Client: Which surface does my minibinder cover? The target is a DUF2188 domain-containing protein from Hyphomicrobiales.

Target sequence: MGKAYYDVIGSDDNWGIRHDDDPIGEYASKEAAFEAACAAASNAIKFGHEVRITVPGQDGSGNALGTASN

Starting binder: SLERQADRLTRFGIRKAKRIVLRLMRMGKPMSSQIEVIKGPVDENGVLPLNIDIGADASKEIKKLVKRLVKKAQKEIDEYAEELAAEDAN

The two are predicted to dock like this:
């Protein structure tokens, strides 16, 4: 059983999930993409995989999540 | 069955992790450039480990909050796993 990775990627109002170099889905928000990644991860866990989900912070530029954006 | 119980535990654990991360996204406080959520498979003892790692640049207060939330969530996951095991024993 290996690890399964789901990376939330994107910016502004165009977000997706990178899994094994393939984007899966298009979402209007980082939160929506994360929720979808959780659903995919649930399947992987059922098959015995360890799962890692990565969500970028504020806009993925190195800023902390939620800084100055309200 | 054992398959059904593992599925229930997995869904329960994912829900707990999701609520923590969504809360962090909505707080509007300085945080790391990324959040890693690590969920292991249900192990041989029926335990579903949960880890949430935030970046080193997160404030001490945010790191402390995350540690507390993860610890509470892991305890709830462990208790649910025990309940499911007890159901199977009946």
């Amino acid at each position: 059983m290996g690890k399964a990775y789901y990376d939330v990627i994107g910016s502004d109002d165009n977000w997706g999930i990178r899994h094994d170099d393939d984007p899966i889905g298009e979402y209007a928000s980082k939160e929506a993409a994360f929720e979808a990644a959780c659903a995919a991860a649930s399947n992987a866990i059922k098959f015995g995989h360890e799962v890692r989900i990565t969500v970028p912070g504020q806009d993925g530029s190195g800023n902390a999540l939620g800084t100055a954006s309200n | 069955s054992l398959e059904r119980q593992a599925d229930r535990l997995t869904r329960f654990g994912i829900r707990k992790a999701k609520r923590i991360v969504l809360r962090l996204m909505r707080m509007g406080k300085p945080m790391s450039s990324q959040i890693e959520v690590i969920k292991g498979p249900v192990d041989e003892n029926g335990v579903l480990p949960l880890n949430i790692d935030i970046g080193a640049d997160a404030s001490k207060e945010i790191k402390k909050l995350v540690k507390r939330l993860v610890k509470k969530a892991q305890k709830e996951i462990d208790e649910y796993a025990e309940e499911l095991a007890a159901e199977d024993a009946n």

Consultant: It covers one face of a helix and the edge of the neighbouring strand. The binder's first helix lies along target F34, C38, S42, I45 and K46, while binder I35, V37 and K39 pair through their backbones with target V55, I53 and V51. All structures and outcomes here are computed, and none is confirmed by experiment. Each round is compared with the parent, the best design up to that point.

Client: Does K29W+I38Q weaken or strengthen the association?

Consultant: It is predicted to do neither, so the parent stays. Binder K29 only grazes the target, whereas W29 rests on target G57 and forms a backbone hydrogen bond with Q58. Binder Q38 keeps the isoleucine's contact with target R52 but loses E50. The effects may cancel, or both may be small.

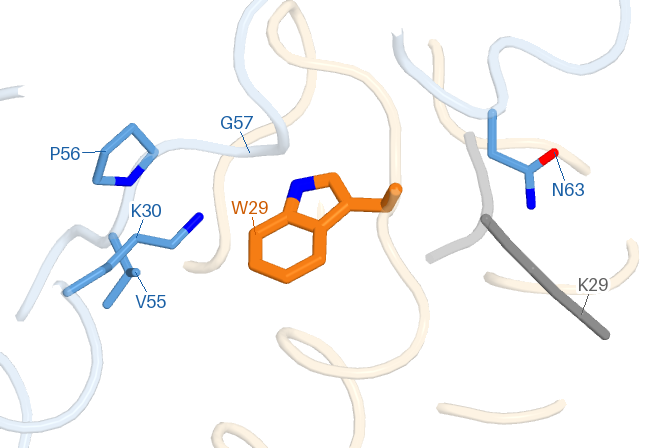
K29W near target K30, V55, P56 and G57, with the old side chain gray, the new one orange and target residues blue. These views use one predicted model apiece and draw its polar contacts as dashes; the text goes by what most predictions agree on, which may be fewer bonds.

Client: Is K29Y+P41L affinity-enhancing, affinity-reducing or neutral?

Consultant: Neutral in the prediction, and it is not kept. Neither new residue holds a lasting contact, although binder P41 lies against target G48 and E50 in the parent. The binder shifts, and its K39 loses the backbone bond to target V51. The contacts don't explain why this costs nothing.

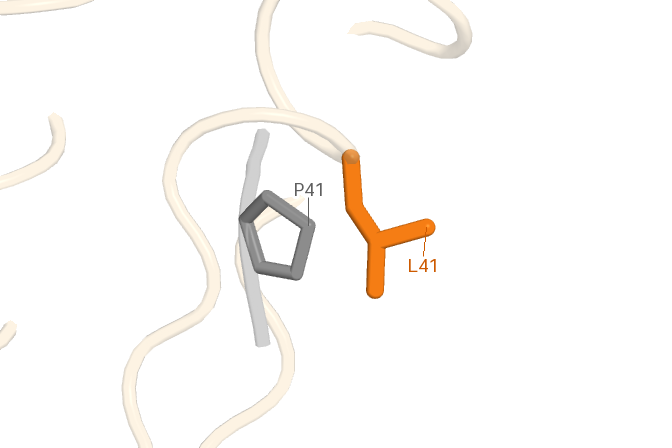
P41L, with the old binder laid onto the new pose and no target residue near enough to draw.

Client: Is V37I+P41K tolerated without loss of affinity?

Consultant: Yes, with predicted affinity unchanged, so the parent stands. Binder positions 37 and 39 lose their backbone bonds to target I53 and V51, and K41 gives up the proline's contacts. Binder R11 gains a hydrogen bond to target N43, but whether that compensates is unclear.

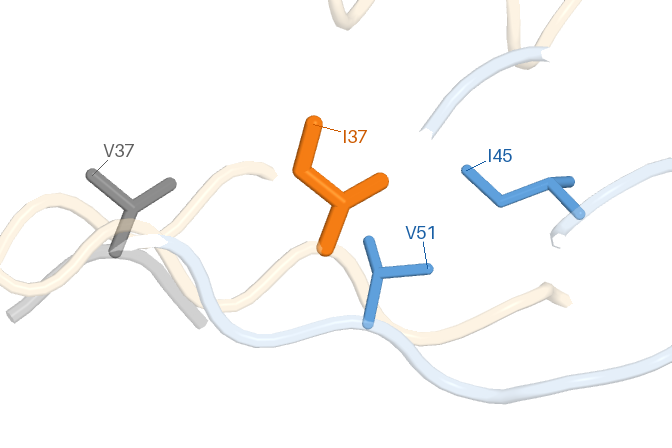
V37I, with the old binder laid onto the new pose, beside target I45 and V51.

Client: Does R11N+P30Y raise, lower or preserve binding?

Consultant: It raises predicted binding, and both edits enter the parent. On the binder's first helix, R11 only brushes target S42, while N11 hydrogen-bonds to S42 and K46. A short, neutral amide may suit that lysine's surroundings better than another positive charge. Binder loop position 30 makes only glancing contact before and after, though neither edit is tested alone.

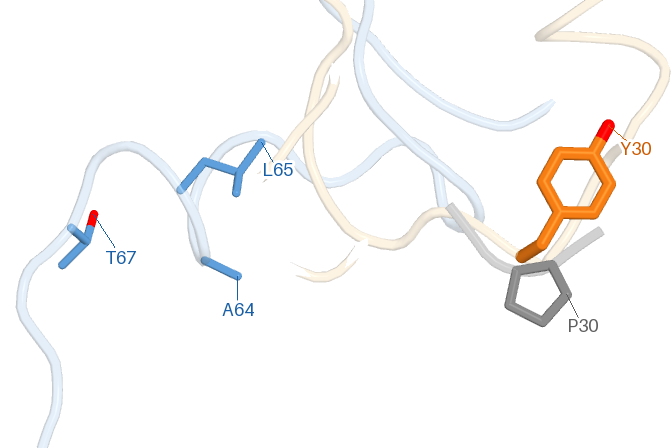
P30Y with target A64, L65 and T67.

Client: If T10V+G40Y were built, would it beat the parent?

Consultant: Probably not; they are expected to be even, and the parent stays. Binder T10 touches target S42, I45 and K46, while V10, lacking the hydroxyl, keeps only I45. Binder Y40 packs against and hydrogen-bonds to target E50, which glycine hardly reaches, but binder P41 loses target H49 and E50. It looks like an even trade.

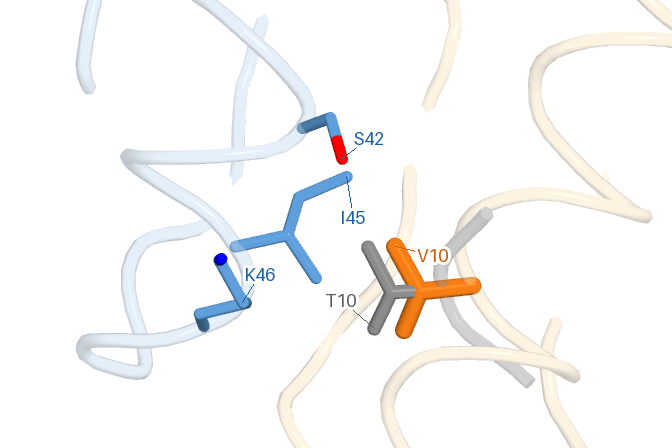
T10V with target S42, I45 and K46.

Client: Does K29L+V37I weaken or strengthen the association?

Consultant: Neither, as modelled, so it is set aside. Binder L29 loses the lysine's faint contact with target Q58. Binder I37 keeps the backbone bond to target I53 this time, and its larger side chain reaches F34 and I53, with no evident benefit.

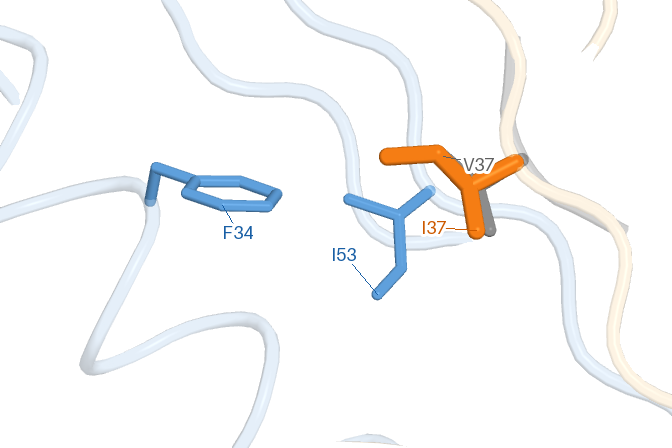
V37I with target F34 and I53.

Client: How would you classify N11H+I14V?

Consultant: As neutral for predicted affinity, leaving the parent in place. Binder H11 loses the hydrogen bonds to target S42 and K46, and the smaller V14 keeps target C38 and S42 but misses I45. A new salt bridge from binder D7 to target K46 may offset this.

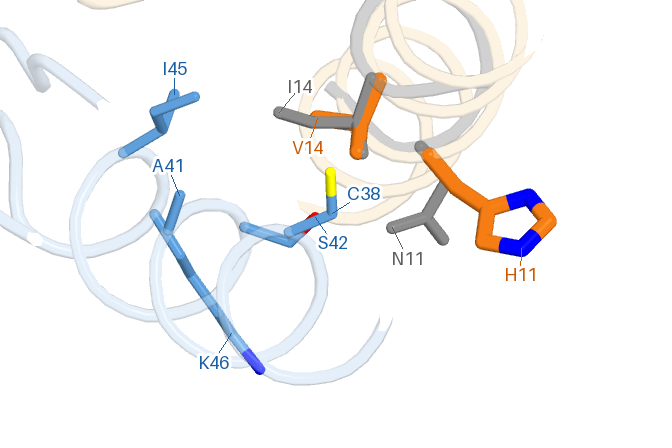
N11H+I14V with target C38, A41, S42, I45 and K46.

Client: Can the binder take N11E without losing affinity?

Consultant: Yes, computed affinity is about the same, and N11 stays. Binder E11 still hydrogen-bonds to target S42 and now forms a salt bridge with K46, while binder T10 loses its contact with that lysine. A charge pair here seems worth no more than the neutral hydrogen bond.

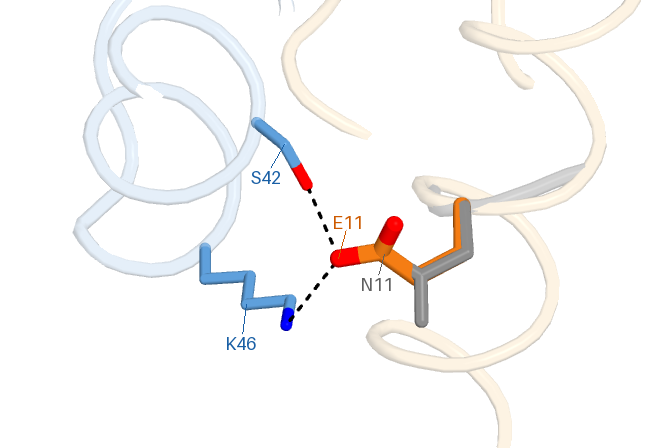
N11E with target S42 and K46.

Client: Tell me whether I14M+K72E raises, lowers or preserves binding.

Consultant: It raises modelled binding and becomes the parent. Binder I14 lies on target C38, S42 and I45; the longer, flexible M14 meets C38, A41 and I53, spanning the target's helix and strand. That reach plausibly helps, even as binder N11 loses its bond to target S42. Position 72, on the binder's second helix, has no stable contact either way, but its charge reversal could also contribute.

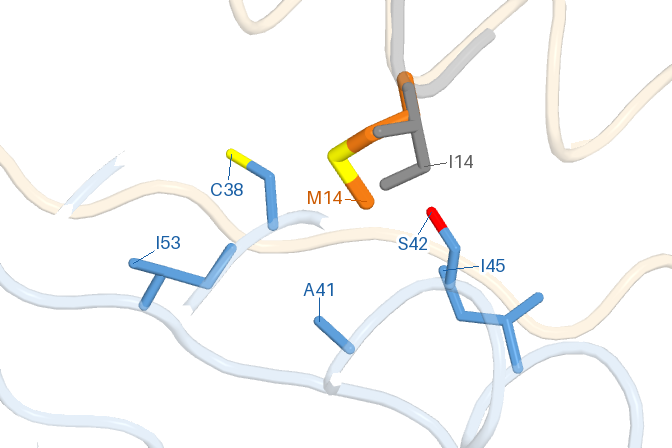
I14M with target C38, A41, S42, I45 and I53.

Client: Would K39L, once built, bind better than the parent?

Consultant: Most likely, yes, by a large predicted margin, and it is carried forward. On the binder's strand, both residues lie against target I45 and make the backbone bond to V51. With the contacts unchanged, I infer that leucine suits this nonpolar spot, where a lysine's charge may be partly cut off from water and repelled by nearby positive residues.

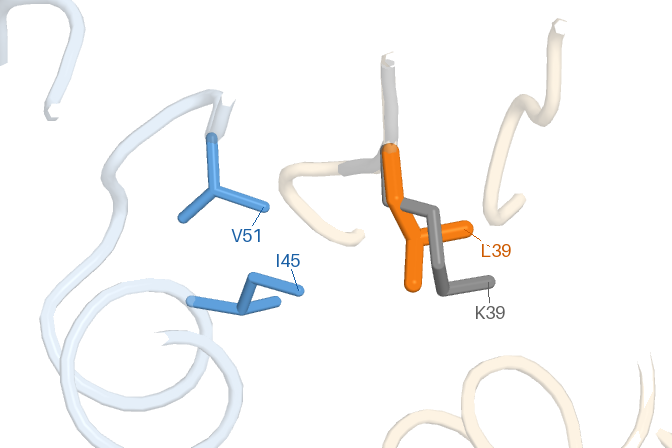
K39L with target I45 and V51.

Client: Is the association weaker or stronger with V37L+L48Y?

Consultant: Weaker, by prediction, so both edits are dropped. Binder L37 keeps its backbone bond and adds packing against target F34 and I53, and binder Y48 settles on target I45, which leucine only skims. However, binder M14 loses target I53. Crowding may be responsible, though I can't assign it to either edit.

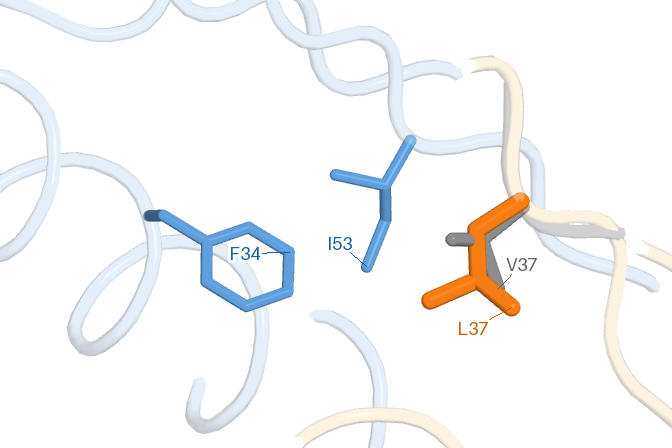
V37L with target F34 and I53.

Client: Would you call Q34T+L39R enhancing, reducing or neutral?

Consultant: Strongly affinity-reducing in the prediction; the parent stays. Binder loop position 34 remains at the fringe of the interface. Binder R39 keeps leucine's contacts but returns a positive charge beside target I45, which I suspect is costly. Binder E36 also loses its salt bridge to target R52, and Q34T may share the blame.

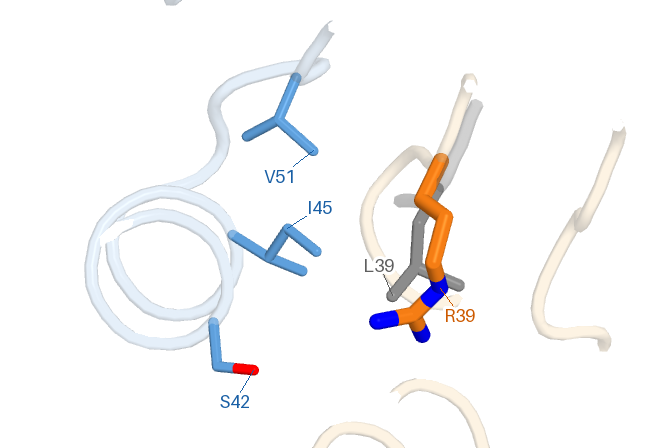
L39R with target S42, I45 and V51.

Client: Is Q34H+P41D tolerated without loss of affinity?

Consultant: No, much predicted affinity is lost, and the pair is dropped. Binder H34 contacts target T54 more firmly than glutamine does, but D41 keeps only G48 of the proline's target partners G48, H49 and E50. Binder T10 and N11 also let go of target K46. Since variants with leucine or lysine at 41 hold level on an earlier parent, repulsion from target E50 seems likelier than a need for proline, although the edits aren't separated.

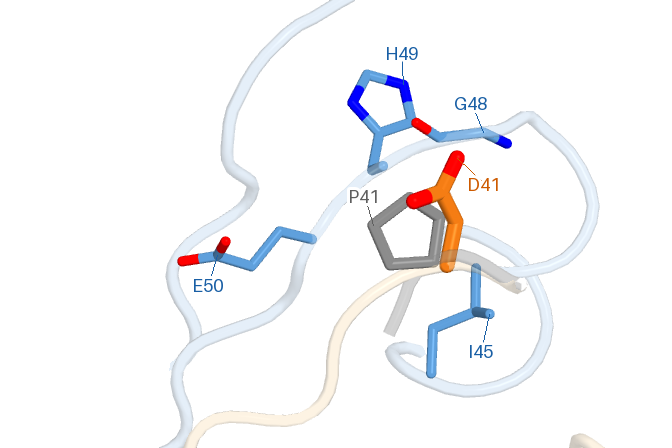
P41D with target I45, G48, H49 and E50.

Client: Does E36D raise, lower or preserve binding?

Consultant: It preserves computed binding, and E36 stays. The shorter acid on the binder's strand retains the salt bridge to target R52 and swaps packing against T54 for a hydrogen bond. Either length appears to serve.

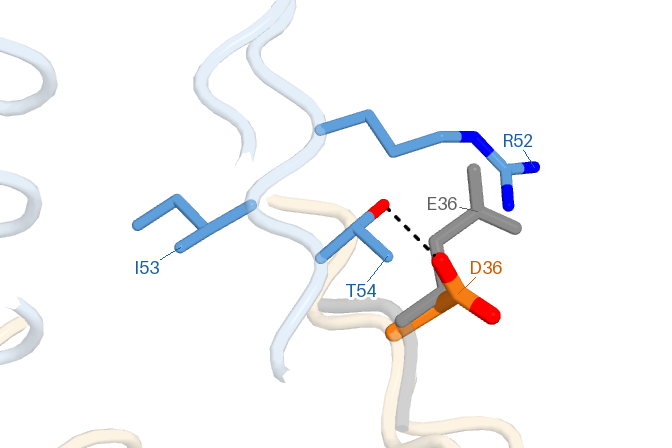
E36D with target R52, I53 and T54.

Client: Assuming Q5R+L39K were built, would it beat the parent?

Consultant: Probably not; it is predicted to fall far short and is not kept. Binder position 5 makes no lasting contact in either form, and K39 meets target I45 and V51 as leucine does. Because K39L alone gives a large gain, undoing it probably explains the loss.

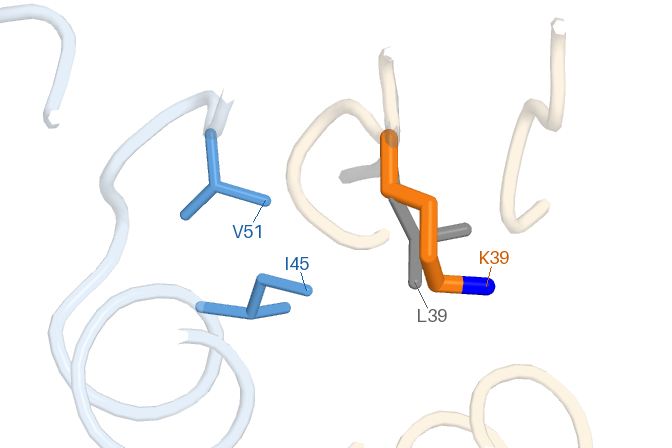
L39K with target I45 and V51.

Client: Does L39I weaken or strengthen the association?

Consultant: Neither, as computed, so L39 remains. Binder I39 keeps the packing against target I45 and the backbone bond to V51, though binder M14 slips off target S42. Nonpolar character seems to matter more here than where the side chain branches.

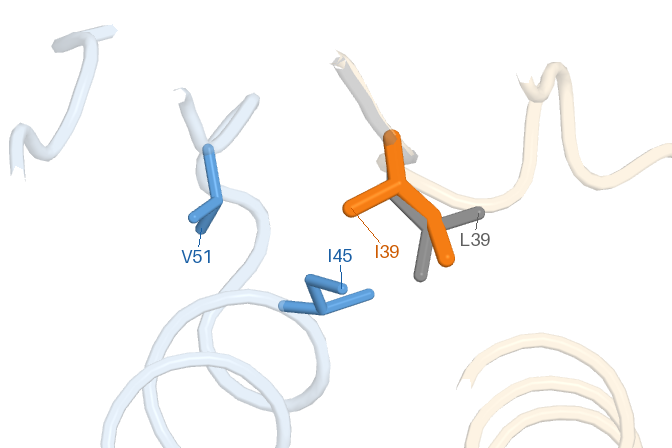
L39I with target I45 and V51.

Client: Is G40E affinity-enhancing, affinity-reducing or neutral?

Consultant: Affinity-reducing, as modelled, so glycine stays. Binder G40 scarcely meets the target, while E40 presses against the like-charged target E50, and binder T10 and N11 lose their hold on target K46. The earlier variant with tyrosine here comes out even, which suggests that charge matters more than bulk.

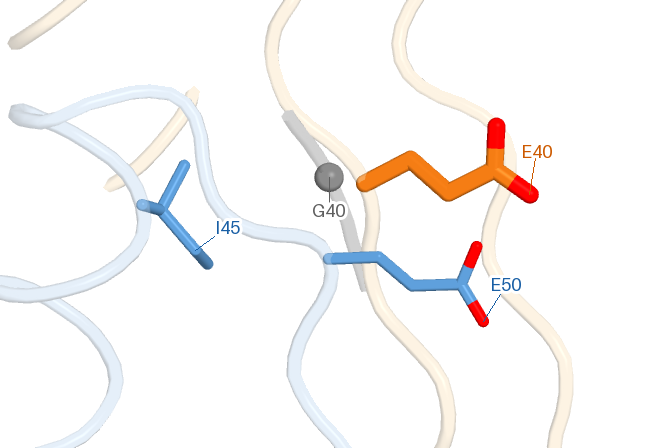
G40E with target I45 and E50.

Client: Is M25F+L48H tolerated with affinity intact?

Consultant: No, the predicted loss is large, and the parent stands. Binder F25 keeps methionine's contacts with target K30, E31 and V55 and adds F34, while binder H48 loses a light touch on target I45. Further along the binder's helix, T10 and N11 lose target K46. The rigid ring might displace that helix, or L48 might support the binder's fold; the pair leaves this open.

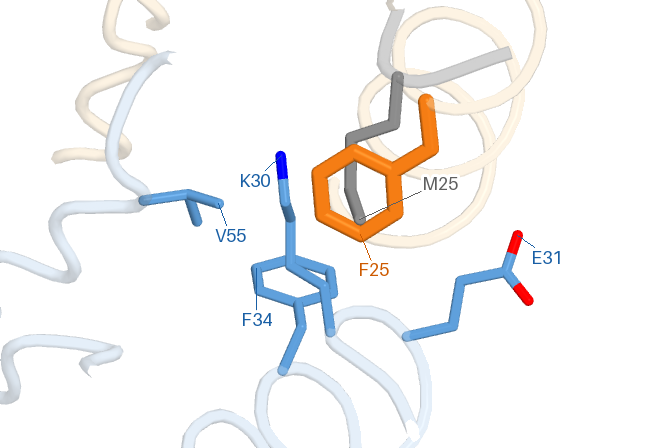
M25F with target K30, E31, F34 and V55.

Client: Which design comes out best overall?

Consultant: The one carrying R11N+I14M+P30Y+K39L+K72E. It is predicted to bind far better than the start, and its interface is modelled with confidence.

Final binder: SLERQADRLTNFGMRKAKRIVLRLMRMGKYMSSQIEVILGPVDENGVLPLNIDIGADASKEIKKLVKRLVKEAQKEIDEYAEELAAEDAN

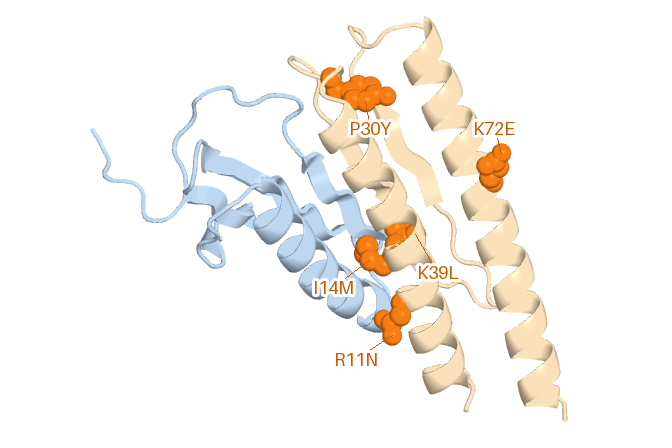
The whole final complex, with the target pale blue, the binder pale orange and side chains that differ from the start as orange spheres.

Client: So what does this target want from a binder?

Consultant: The predictions favor a strand that pairs with the target's edge through binder positions 35, 37 and 39. The clearest preference is for leucine or isoleucine at 39, against target I45. At binder 36, either acid can pair with target R52.

On the binder's helix, V21, L22 and M25 cover the area around target F34. The favored design also has methionine at 14, reaching between the target's helix and strand, and a hydrogen-bonding residue at 11 facing target K46, where asparagine and glutamate do equally well. The gains at 11 and 14 each come with a second edit, so they are less certain.

The predictions argue against positive charge at binder 39 and against acids near target E50, at binder 40 and probably 41. They also disfavor enlarging binder 25 or 37 while replacing L48, even though those variants add contacts.